Biochemist: A helical tyrosine stands out at this site on the target, a DUF952 domain-containing protein from Cytophagales.

The target sequence is MLYRIAQPADWQQAQDTGFFASADLTAEGFIHASELAQVLETARLYYRNSPDAVLLEVPEKGLAAAGVRVEREWAAGRQAWFPHVFGRIPLASISRCWPFPVAPDGSAQLPPELG

The starting nanobody is QVQLQESGGGLVQAGGSLRLSCTTSGFTFSAASLSWFRQAPGEEREFVGAIINLNNSLDYADSVKGRFTISRDNAKNTFYLQMNSLKTEDTAVYYCAKAKSFFNMFQAGGIFYWGQGTQVTVSS

Co-folded model of the target and the binder:
């Protein structure tokens, strides 16, 4: 199960066009995603002061069915393997969405459904 | 092909100001996350500051916070470092940098693309 922190403009654009994309897909060739255990540290490091961010849940089975490749790649700056999504994420492949406000210091809380 | 080219370095007195430029090509500039690093003689390259394009946030090393400002001009594909209130300890070669993943942009060991660097010398 993949998770993606999304800015409100990118989430709105996904609802309008049927596909989620963000600046990293354009600049780096893939969308950065997280395992559940990686979400909070990702928020702290890269999403500080994002009061209107949302958390997207993306089943890998849905991405595979849509022909969207996922690879776990090593991130030296994080000392861990992270899922990279090599293409736009179809809206139909996003199973759940929650408000996910990230404070100015980078602190955030997972939705109650995820623990 | 990713290319990064720094300019604007030079000799300046302590308390003075300089503006460094990084002209870029080979990637979509407006979507990129980019970093500045510096290296003093005999030291390793250290993080100075970055723009994280996902939320348009700016992040700075504590040693430069409040004195240095990062900006960019998308029309010119140019990434800037405005350095104010310069100190002699700011003397270094300054590098524009891009990682292949923005997860790696805060550590020199995670950077894949480096400019050639521009020398900044702050005299007392």
């Amino acid at each position: 199960m993949l998770y993606r922190i999304a800015q409100p403009a990118d989430w709105q654009q996904a609802q309008d066009t049927g596909f989620f994309a963000s600046a990293d897909l354009t600049a780096e060739g893939f969308i950065h995603a997280s395992e559940l255990a990686q979400v909070l540290e990702t928020a702290r490091l890269y999403y500080r002061n994002s009061p209107d961010a949302v958390l997207l849940e993306v089943p890998e089975k849905g991405l595979a069915a849509a022909g969207v490749r996922v690879e776990r790649e090593w991130a030296a700056g994080r000392q861990a393997w992270f899922p990279h999504v090599f293409g736009r994420i179809p809206l139909a492949s996003i199973s759940r969405c929650w408000p996910f406000p990230v404070a100015p210091d980078g602190s955030a809380q997972l939705p109650p459904e995820l623990g | 092909q990713v290319q990064l080219q720094e300019s604007g370095g030079g000799l300046v007195q302590a308390g003075g100001s300089l503006r460094l430029s990084c002209t870029t090509s080979g990637f979509t500039f407006s979507a990129a996350s980019l970093s500045w690093f510096r290296q003093a003689p005999g030291e390793e390259r250290e993080f100075v500051g970055a723009i994280i394009n996902l939320n348009n946030s700016l992040d700075y090393a504590d040693s430069v916070k409040g004195r240095f400002t990062i900006s960019r001009d998308n029309a010119k594909n140019t990434f800037y470092l405005q350095m104010n209130s310069l100190k002699t300890e700011d003397t270094a070669v300054y590098y524009c940098a891009k990682a292949k993943s923005f997860f790696n942009m805060f550590q020199a060991g995670g950077i894949f693309y480096w400019g050639q660097g521009t020398q900044v010398t702050v005299s007392s």

How does the nanobody meet that tyrosine?

Structural biologist: Its CDR2 and CDR3 loops converge on it, target Y46. Numbering runs sequentially along each chain, not by an antibody scheme. Every structure and outcome here is computed, and none is measured.

Biochemist: Call the best design so far the parent. What does I52V+L54G+F106W do to it?

Structural biologist: Binder I52 grazes target L45 and Y46, L54 lies against target D24 and Y47, and F106 against Y46. The mutant is a large predicted loss. It has no reliable pose, so contacts cannot explain why.

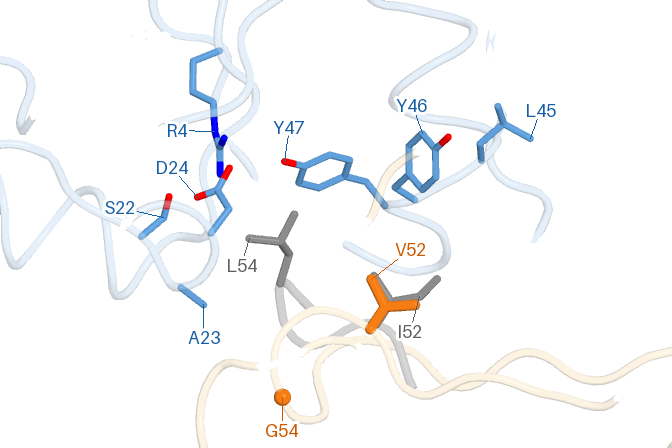
L54G and I52V overlaid on the parent's pose near D24, Y46 and Y47, with old side chains gray, new ones orange and target residues blue. Only one of the repeated predictions is pictured each time, with dashes for its possible hydrogen bonds; the text goes by what most predictions agree on, which may be fewer bonds.

Biochemist: And N55S, in CDR2?

Structural biologist: N55 hydrogen-bonds to the target backbone at Y46 and R48. This is a predicted gain, and becomes the parent. Serine keeps the Y46 bond and rests against Y47, perhaps because a shorter side chain fits closer.

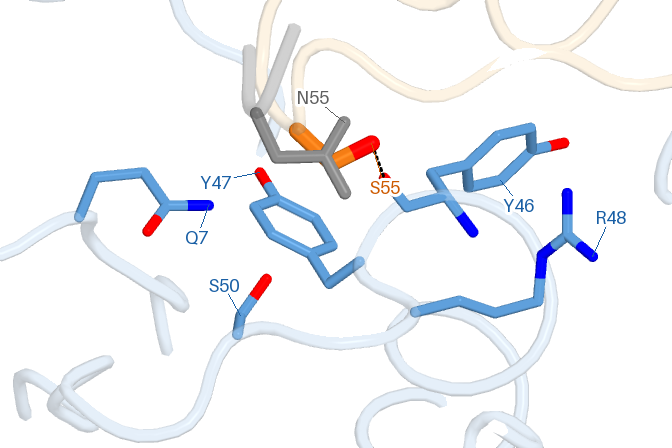
N55S beside target Y46, Y47 and R48.

Biochemist: What about L54I next door?

Structural biologist: L54 now touches target A23 and D24, its backbone bonding to Q7. A large predicted gain makes this the new parent. Isoleucine keeps that bond and leans on Y47 instead, so branching nearer the backbone may suit this spot.

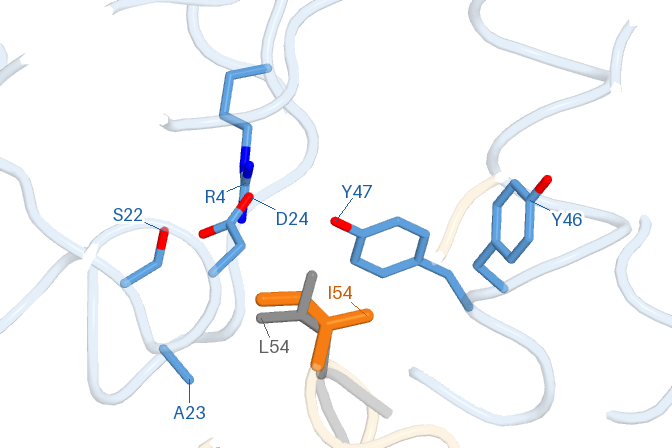
L54I among target A23, D24 and Y47.

Biochemist: How does I54L+F103Y+N104D fare?

Structural biologist: I54 touches target Y47. In CDR3, F103 fills a pocket of target H32, T42, Y46, A75, R78 and F82, while N104 touches target A75 and bonds to the A76 and G77 backbone. The predicted loss is large. Tyrosine reaches the target's A33 backbone but leaves T42, and aspartate keeps both bonds. Undoing the isoleucine probably contributes, though no substitution is isolated.

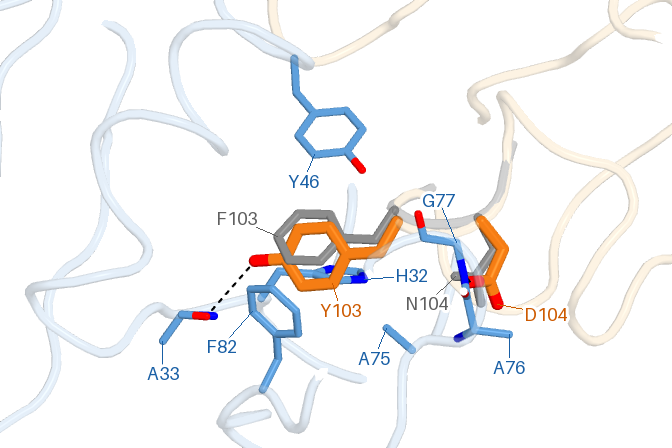
F103Y and N104D near target A33, Y46, A76 and G77.

Biochemist: And A31M+I54G+F103S?

Structural biologist: A31, in CDR1, sits against target A23, T26 and A27, with I54 on Y47 and F103 in its pocket. The result is a large predicted loss, without a dependable pose. Stripping two hydrophobic side chains is a plausible cause.

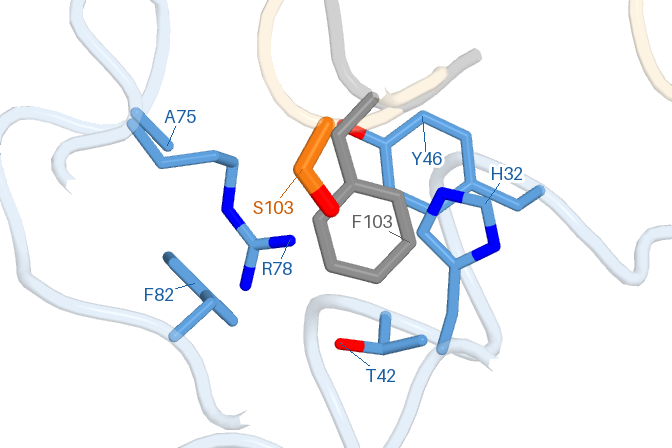
F103S amid target H32, Y46 and F82.

Biochemist: What does N104D do alone?

Structural biologist: N104 holds the target loop from A75 to G77. Changing it brings a large predicted loss. Aspartate retains only the G77 bond, and binder F102 lets go of target E28. Losing the amide's hydrogen-bond donor may unsettle CDR3 in this parent.

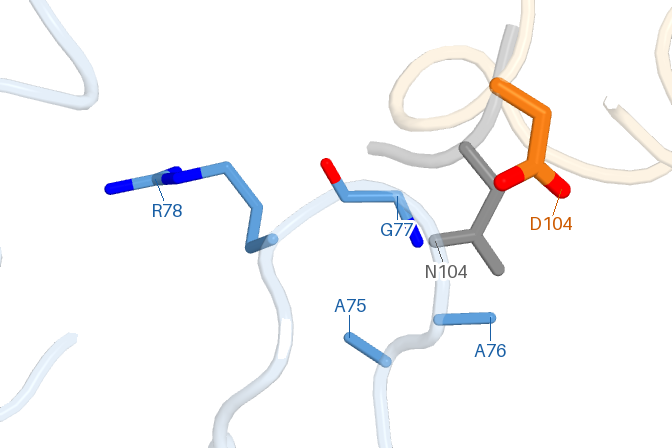
N104D beside target A75, A76 and G77.

Biochemist: What about G110L?

Structural biologist: G110, in CDR3, has no consistent partner. The prediction hardly moves, so the parent stays. Leucine reaches target A76, but contacts with A27, E28 and T42 lapse, possibly cancelling any benefit.

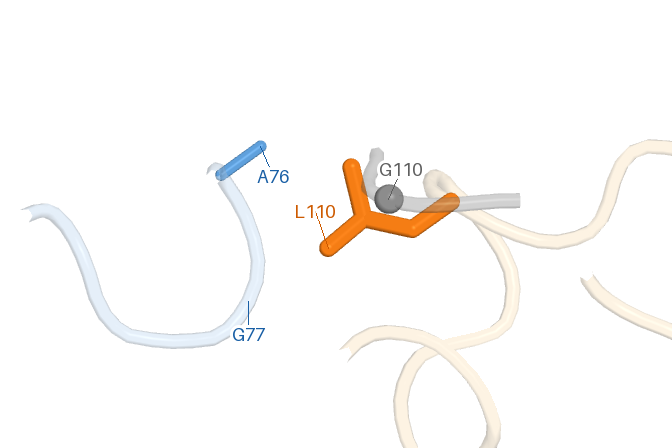
G110L near target A76 and G77.

Biochemist: And K98R+F102Y+N104Q?

Structural biologist: K98 skims target A27, F102 nestles among target D24, E28, H32 and Y46, and N104 holds the loop. Together they give a predicted loss. Arginine still only skims, tyrosine keeps just H32 and Y46, and glutamine loses steady contact. Either of the latter two could be responsible.

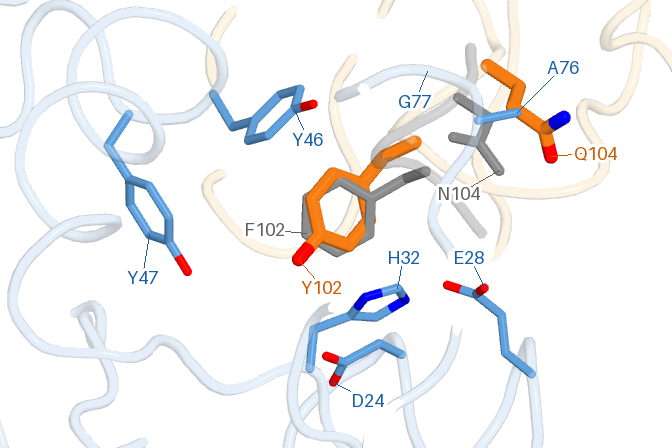
F102Y and N104Q near target E28, H32, Y46 and G77.

Biochemist: What happens with I52Y+S101L+F103V?

Structural biologist: I52 rests on target Y46, S101 hydrogen-bonds to target H32, and F103 occupies the pocket. A large predicted loss follows, with no trustworthy pose. Leucine's side chain cannot hydrogen-bond and valine fills less space, either of which might matter.

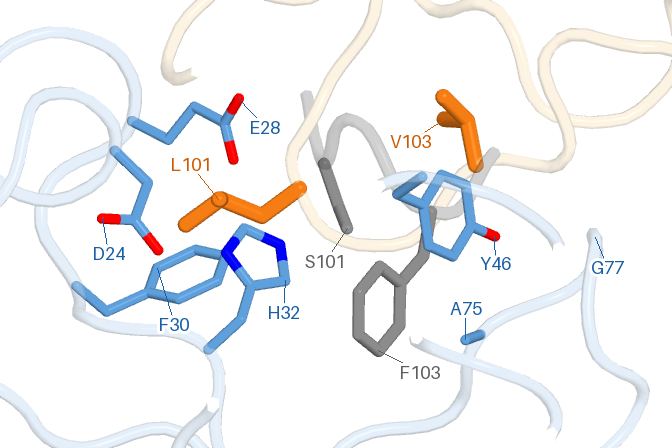
F103V and S101L overlaid on the parent's pose near target E28, H32 and Y46.

Biochemist: And N53A+S101D+N104D?

Structural biologist: N53 brushes target A23, S101 bonds to target H32, and N104 holds the loop. This mutant is a predicted gain, and all three substitutions carry forward. Alanine still brushes A23, and D104 bonds to the A76 and G77 backbone while touching A76. D101 keeps the H32 bond despite the like charge of target E28 nearby. Since N104D alone is unfavorable, context seems to matter, but the contacts don't show how.

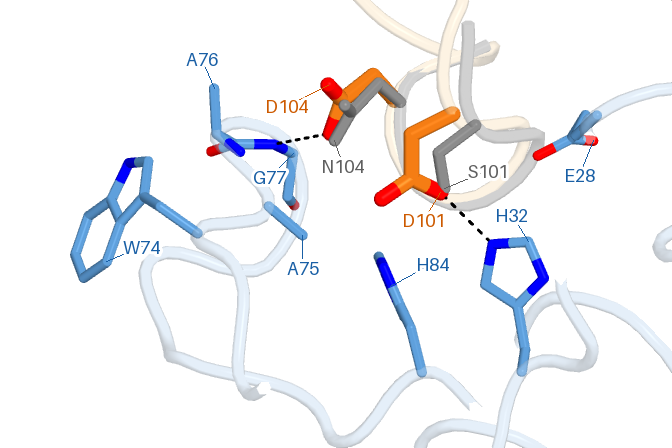
N104D and S101D near target E28, H32, A76 and G77.

Biochemist: How about S55M+S57Y+K98Y?

Structural biologist: S55 bonds to the target's Y46 backbone and touches Y47. S57 grazes target Y46 and R48, and K98 grazes target A27 and E28. Here the predicted loss is large. The tyrosines engage R48 and A27, and methionine touches Q7 and Y47, but the Y46 bond goes and binder I54 loses its contacts. Added bulk may displace CDR2.

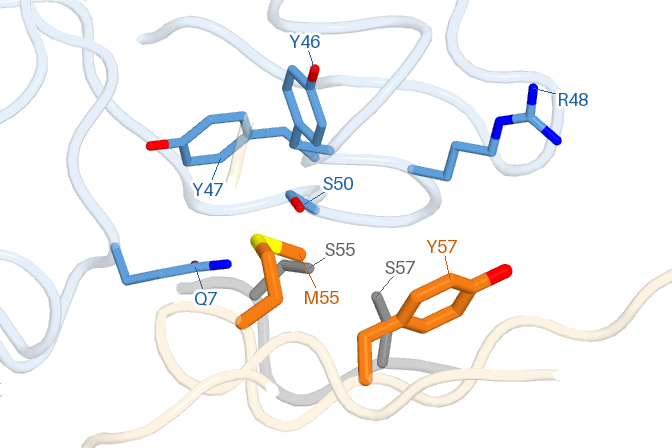
S55M and S57Y beside target Q7, Y47 and R48.

Biochemist: What does F103V do alone?

Structural biologist: F103 spans the pocket, its backbone bonding to target Y46. Valine gives a predicted loss. It keeps that bond but touches only Y46, and is probably too short to reach the other walls.

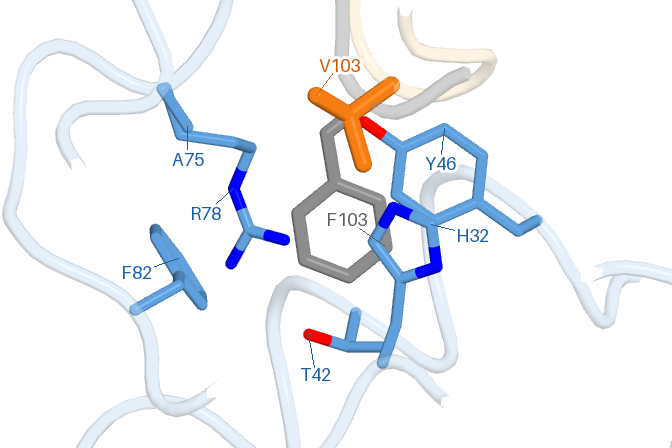
F103V amid target H32, T42, Y46 and F82.

Biochemist: And D101Y?

Structural biologist: D101 bonds to target H32, close to E28. The substitution produces a large predicted loss. Tyrosine lies against target F30 without that bond, and binder F102 stops packing against E28, suggesting that this position needs a small polar group.

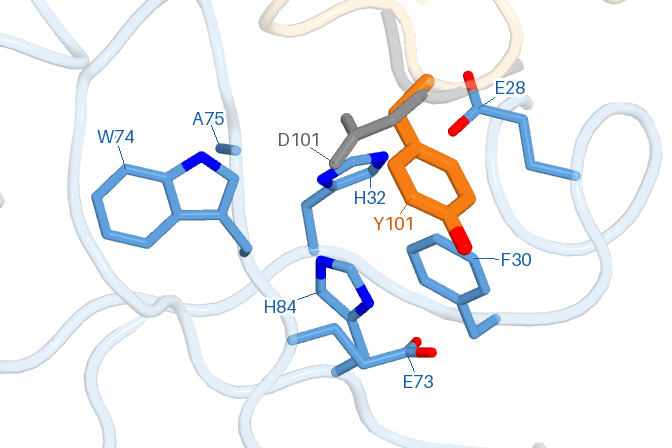
D101Y near target E28, F30 and H32.

Biochemist: What about T28N+F103M+D104M?

Structural biologist: Binder T28 touches target T26, F103 fills the pocket, and D104 bonds to the loop. They come out as a large predicted loss. Asparagine keeps T26, but M103 reaches only H32, Y46 and F82, and M104 touches A76 without hydrogen bonds. The methionines are the likelier causes.

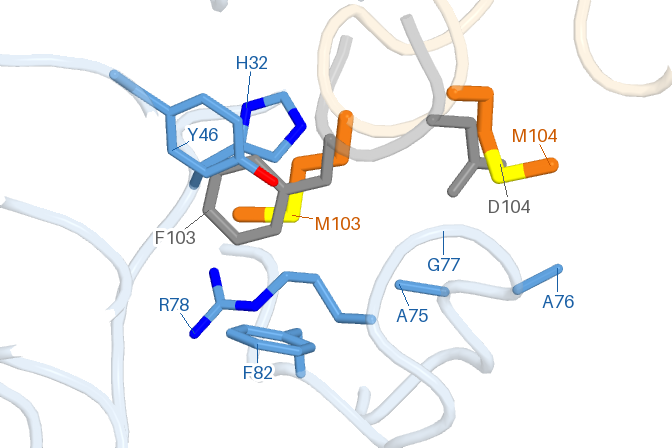
F103M and D104M near target H32, Y46, A76 and F82.

Biochemist: And Q107L?

Structural biologist: Q107 rests against target G77. There is no clear predicted change, and the parent stands. Leucine only grazes G77, so this contact seems to contribute little.

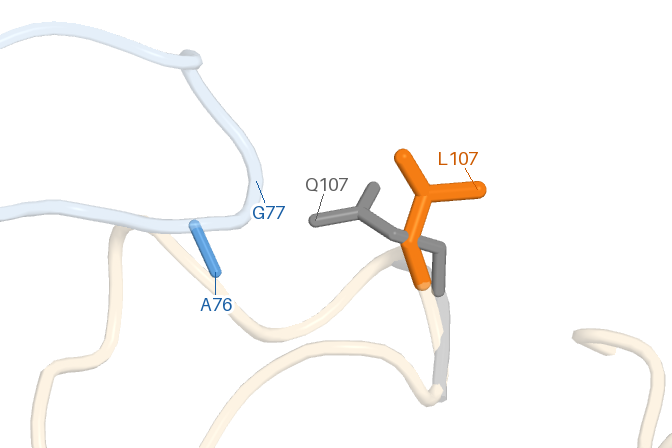
Q107L beside target A76 and G77.

Biochemist: How does A31S fare?

Structural biologist: A31 touches target A23 and T26. The prediction is about level, so alanine stays. Serine makes the same contacts, its hydroxyl apparently adding nothing.

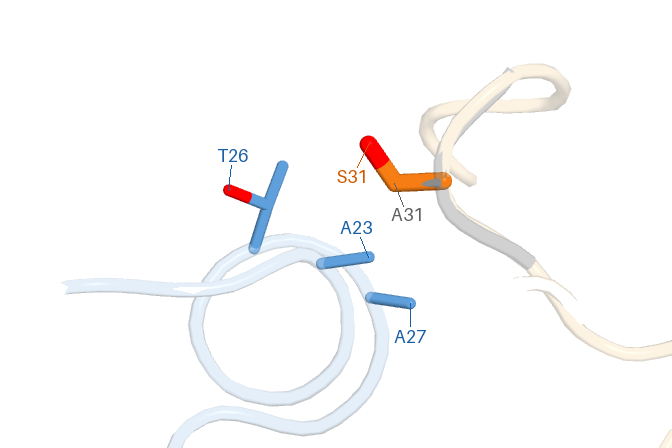
A31S near target A23, T26 and A27.

Biochemist: What about I54F?

Structural biologist: I54 leans on target Y47 and bonds through its backbone to Q7. Phenylalanine causes a large predicted loss. It touches Y46 and Y47, but the Q7 bond disappears and binder S55 loses its hold. The ring probably crowds its neighbor away.

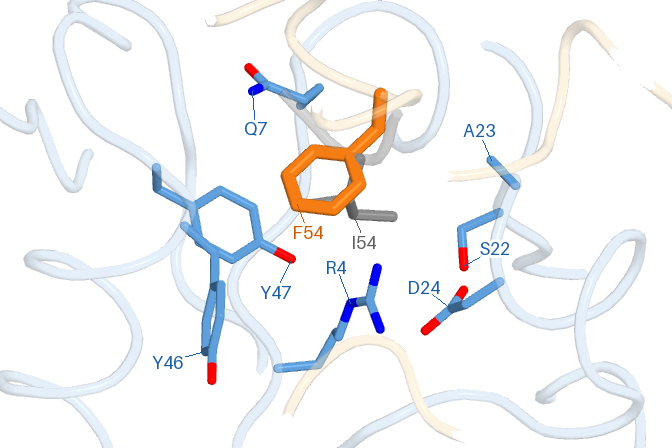
I54F among target Q7, Y46 and Y47.

Biochemist: And F102I?

Structural biologist: F102 contacts target D24, E28, H32 and Y46, with a backbone bond to E28. This one is a predicted loss. Isoleucine keeps E28 and H32 but misses D24 and Y46, presumably lacking the ring's reach.

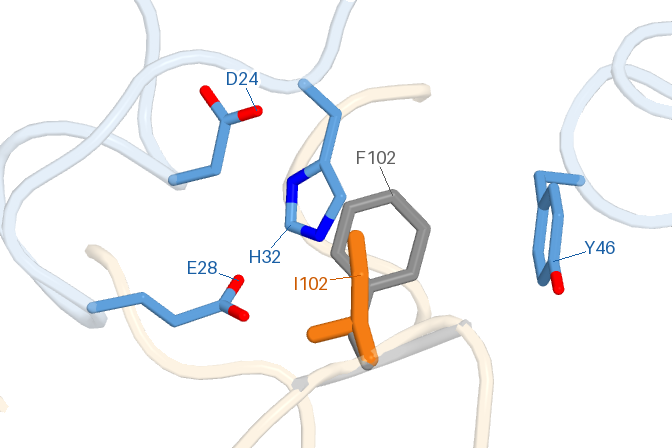
F102I amid target D24, E28, H32 and Y46.

Biochemist: What does D101N do?

Structural biologist: D101 bonds to target H32 beside E28. Removing its charge gives a predicted loss. Asparagine still bonds to H32, though the binder's contacts with target Q7 and L45 lapse. Histidine may prefer a carboxylate partner, but the contacts don't settle that.

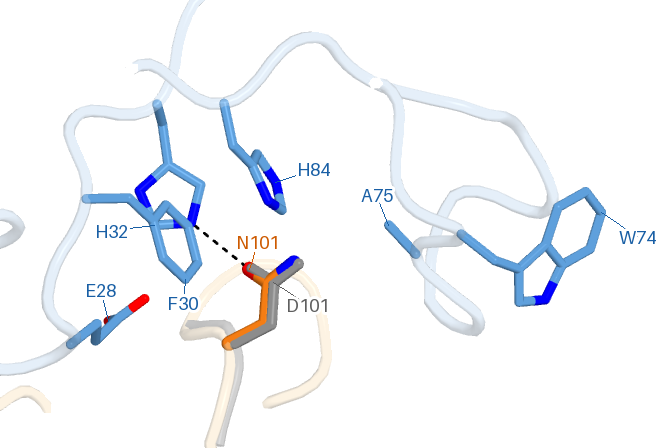
D101N near target E28, H32 and H84.

Biochemist: Which design is best overall?

Structural biologist: The one carrying N53A+L54I+N55S+S101D+N104D, a large predicted gain over the start, with a confidently modelled interface.

Its sequence is QVQLQESGGGLVQAGGSLRLSCTTSGFTFSAASLSWFRQAPGEEREFVGAIIAISNSLDYADSVKGRFTISRDNAKNTFYLQMNSLKTEDTAVYYCAKAKDFFDMFQAGGIFYWGQGTQVTVSS

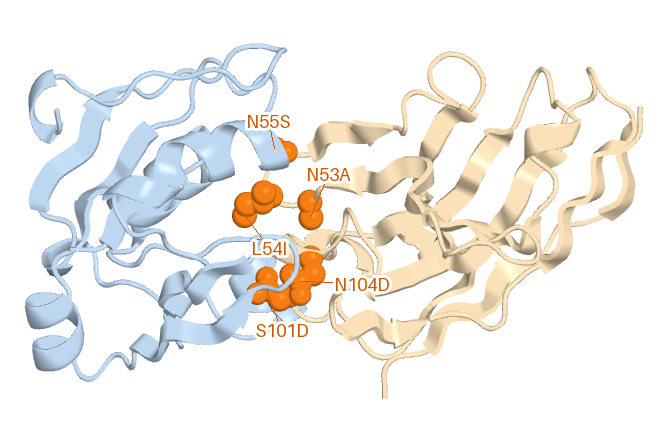
The final complex, target pale blue and binder pale orange, with side chains that differ from the start as orange spheres.

Biochemist: So what does this target want from a binder?

Structural biologist: The predictions favor phenylalanines at binder 102 and 103, against target H32 and Y46. In CDR2 they favor isoleucine at 54 against Y47, and serine at 55 bonding to the Y46 backbone. Position 101 suits a small hydrogen-bonding partner for H32, with aspartate ahead of asparagine. Position 104 suits a short polar side chain facing A76 and G77, with aspartate favored only alongside N53A and S101D.

Binder positions 31, 107 and 110 each tolerate a single substitution without benefit. The predictions argue against swapping either phenylalanine for a smaller aliphatic residue, and against an aromatic ring at 54 or 101.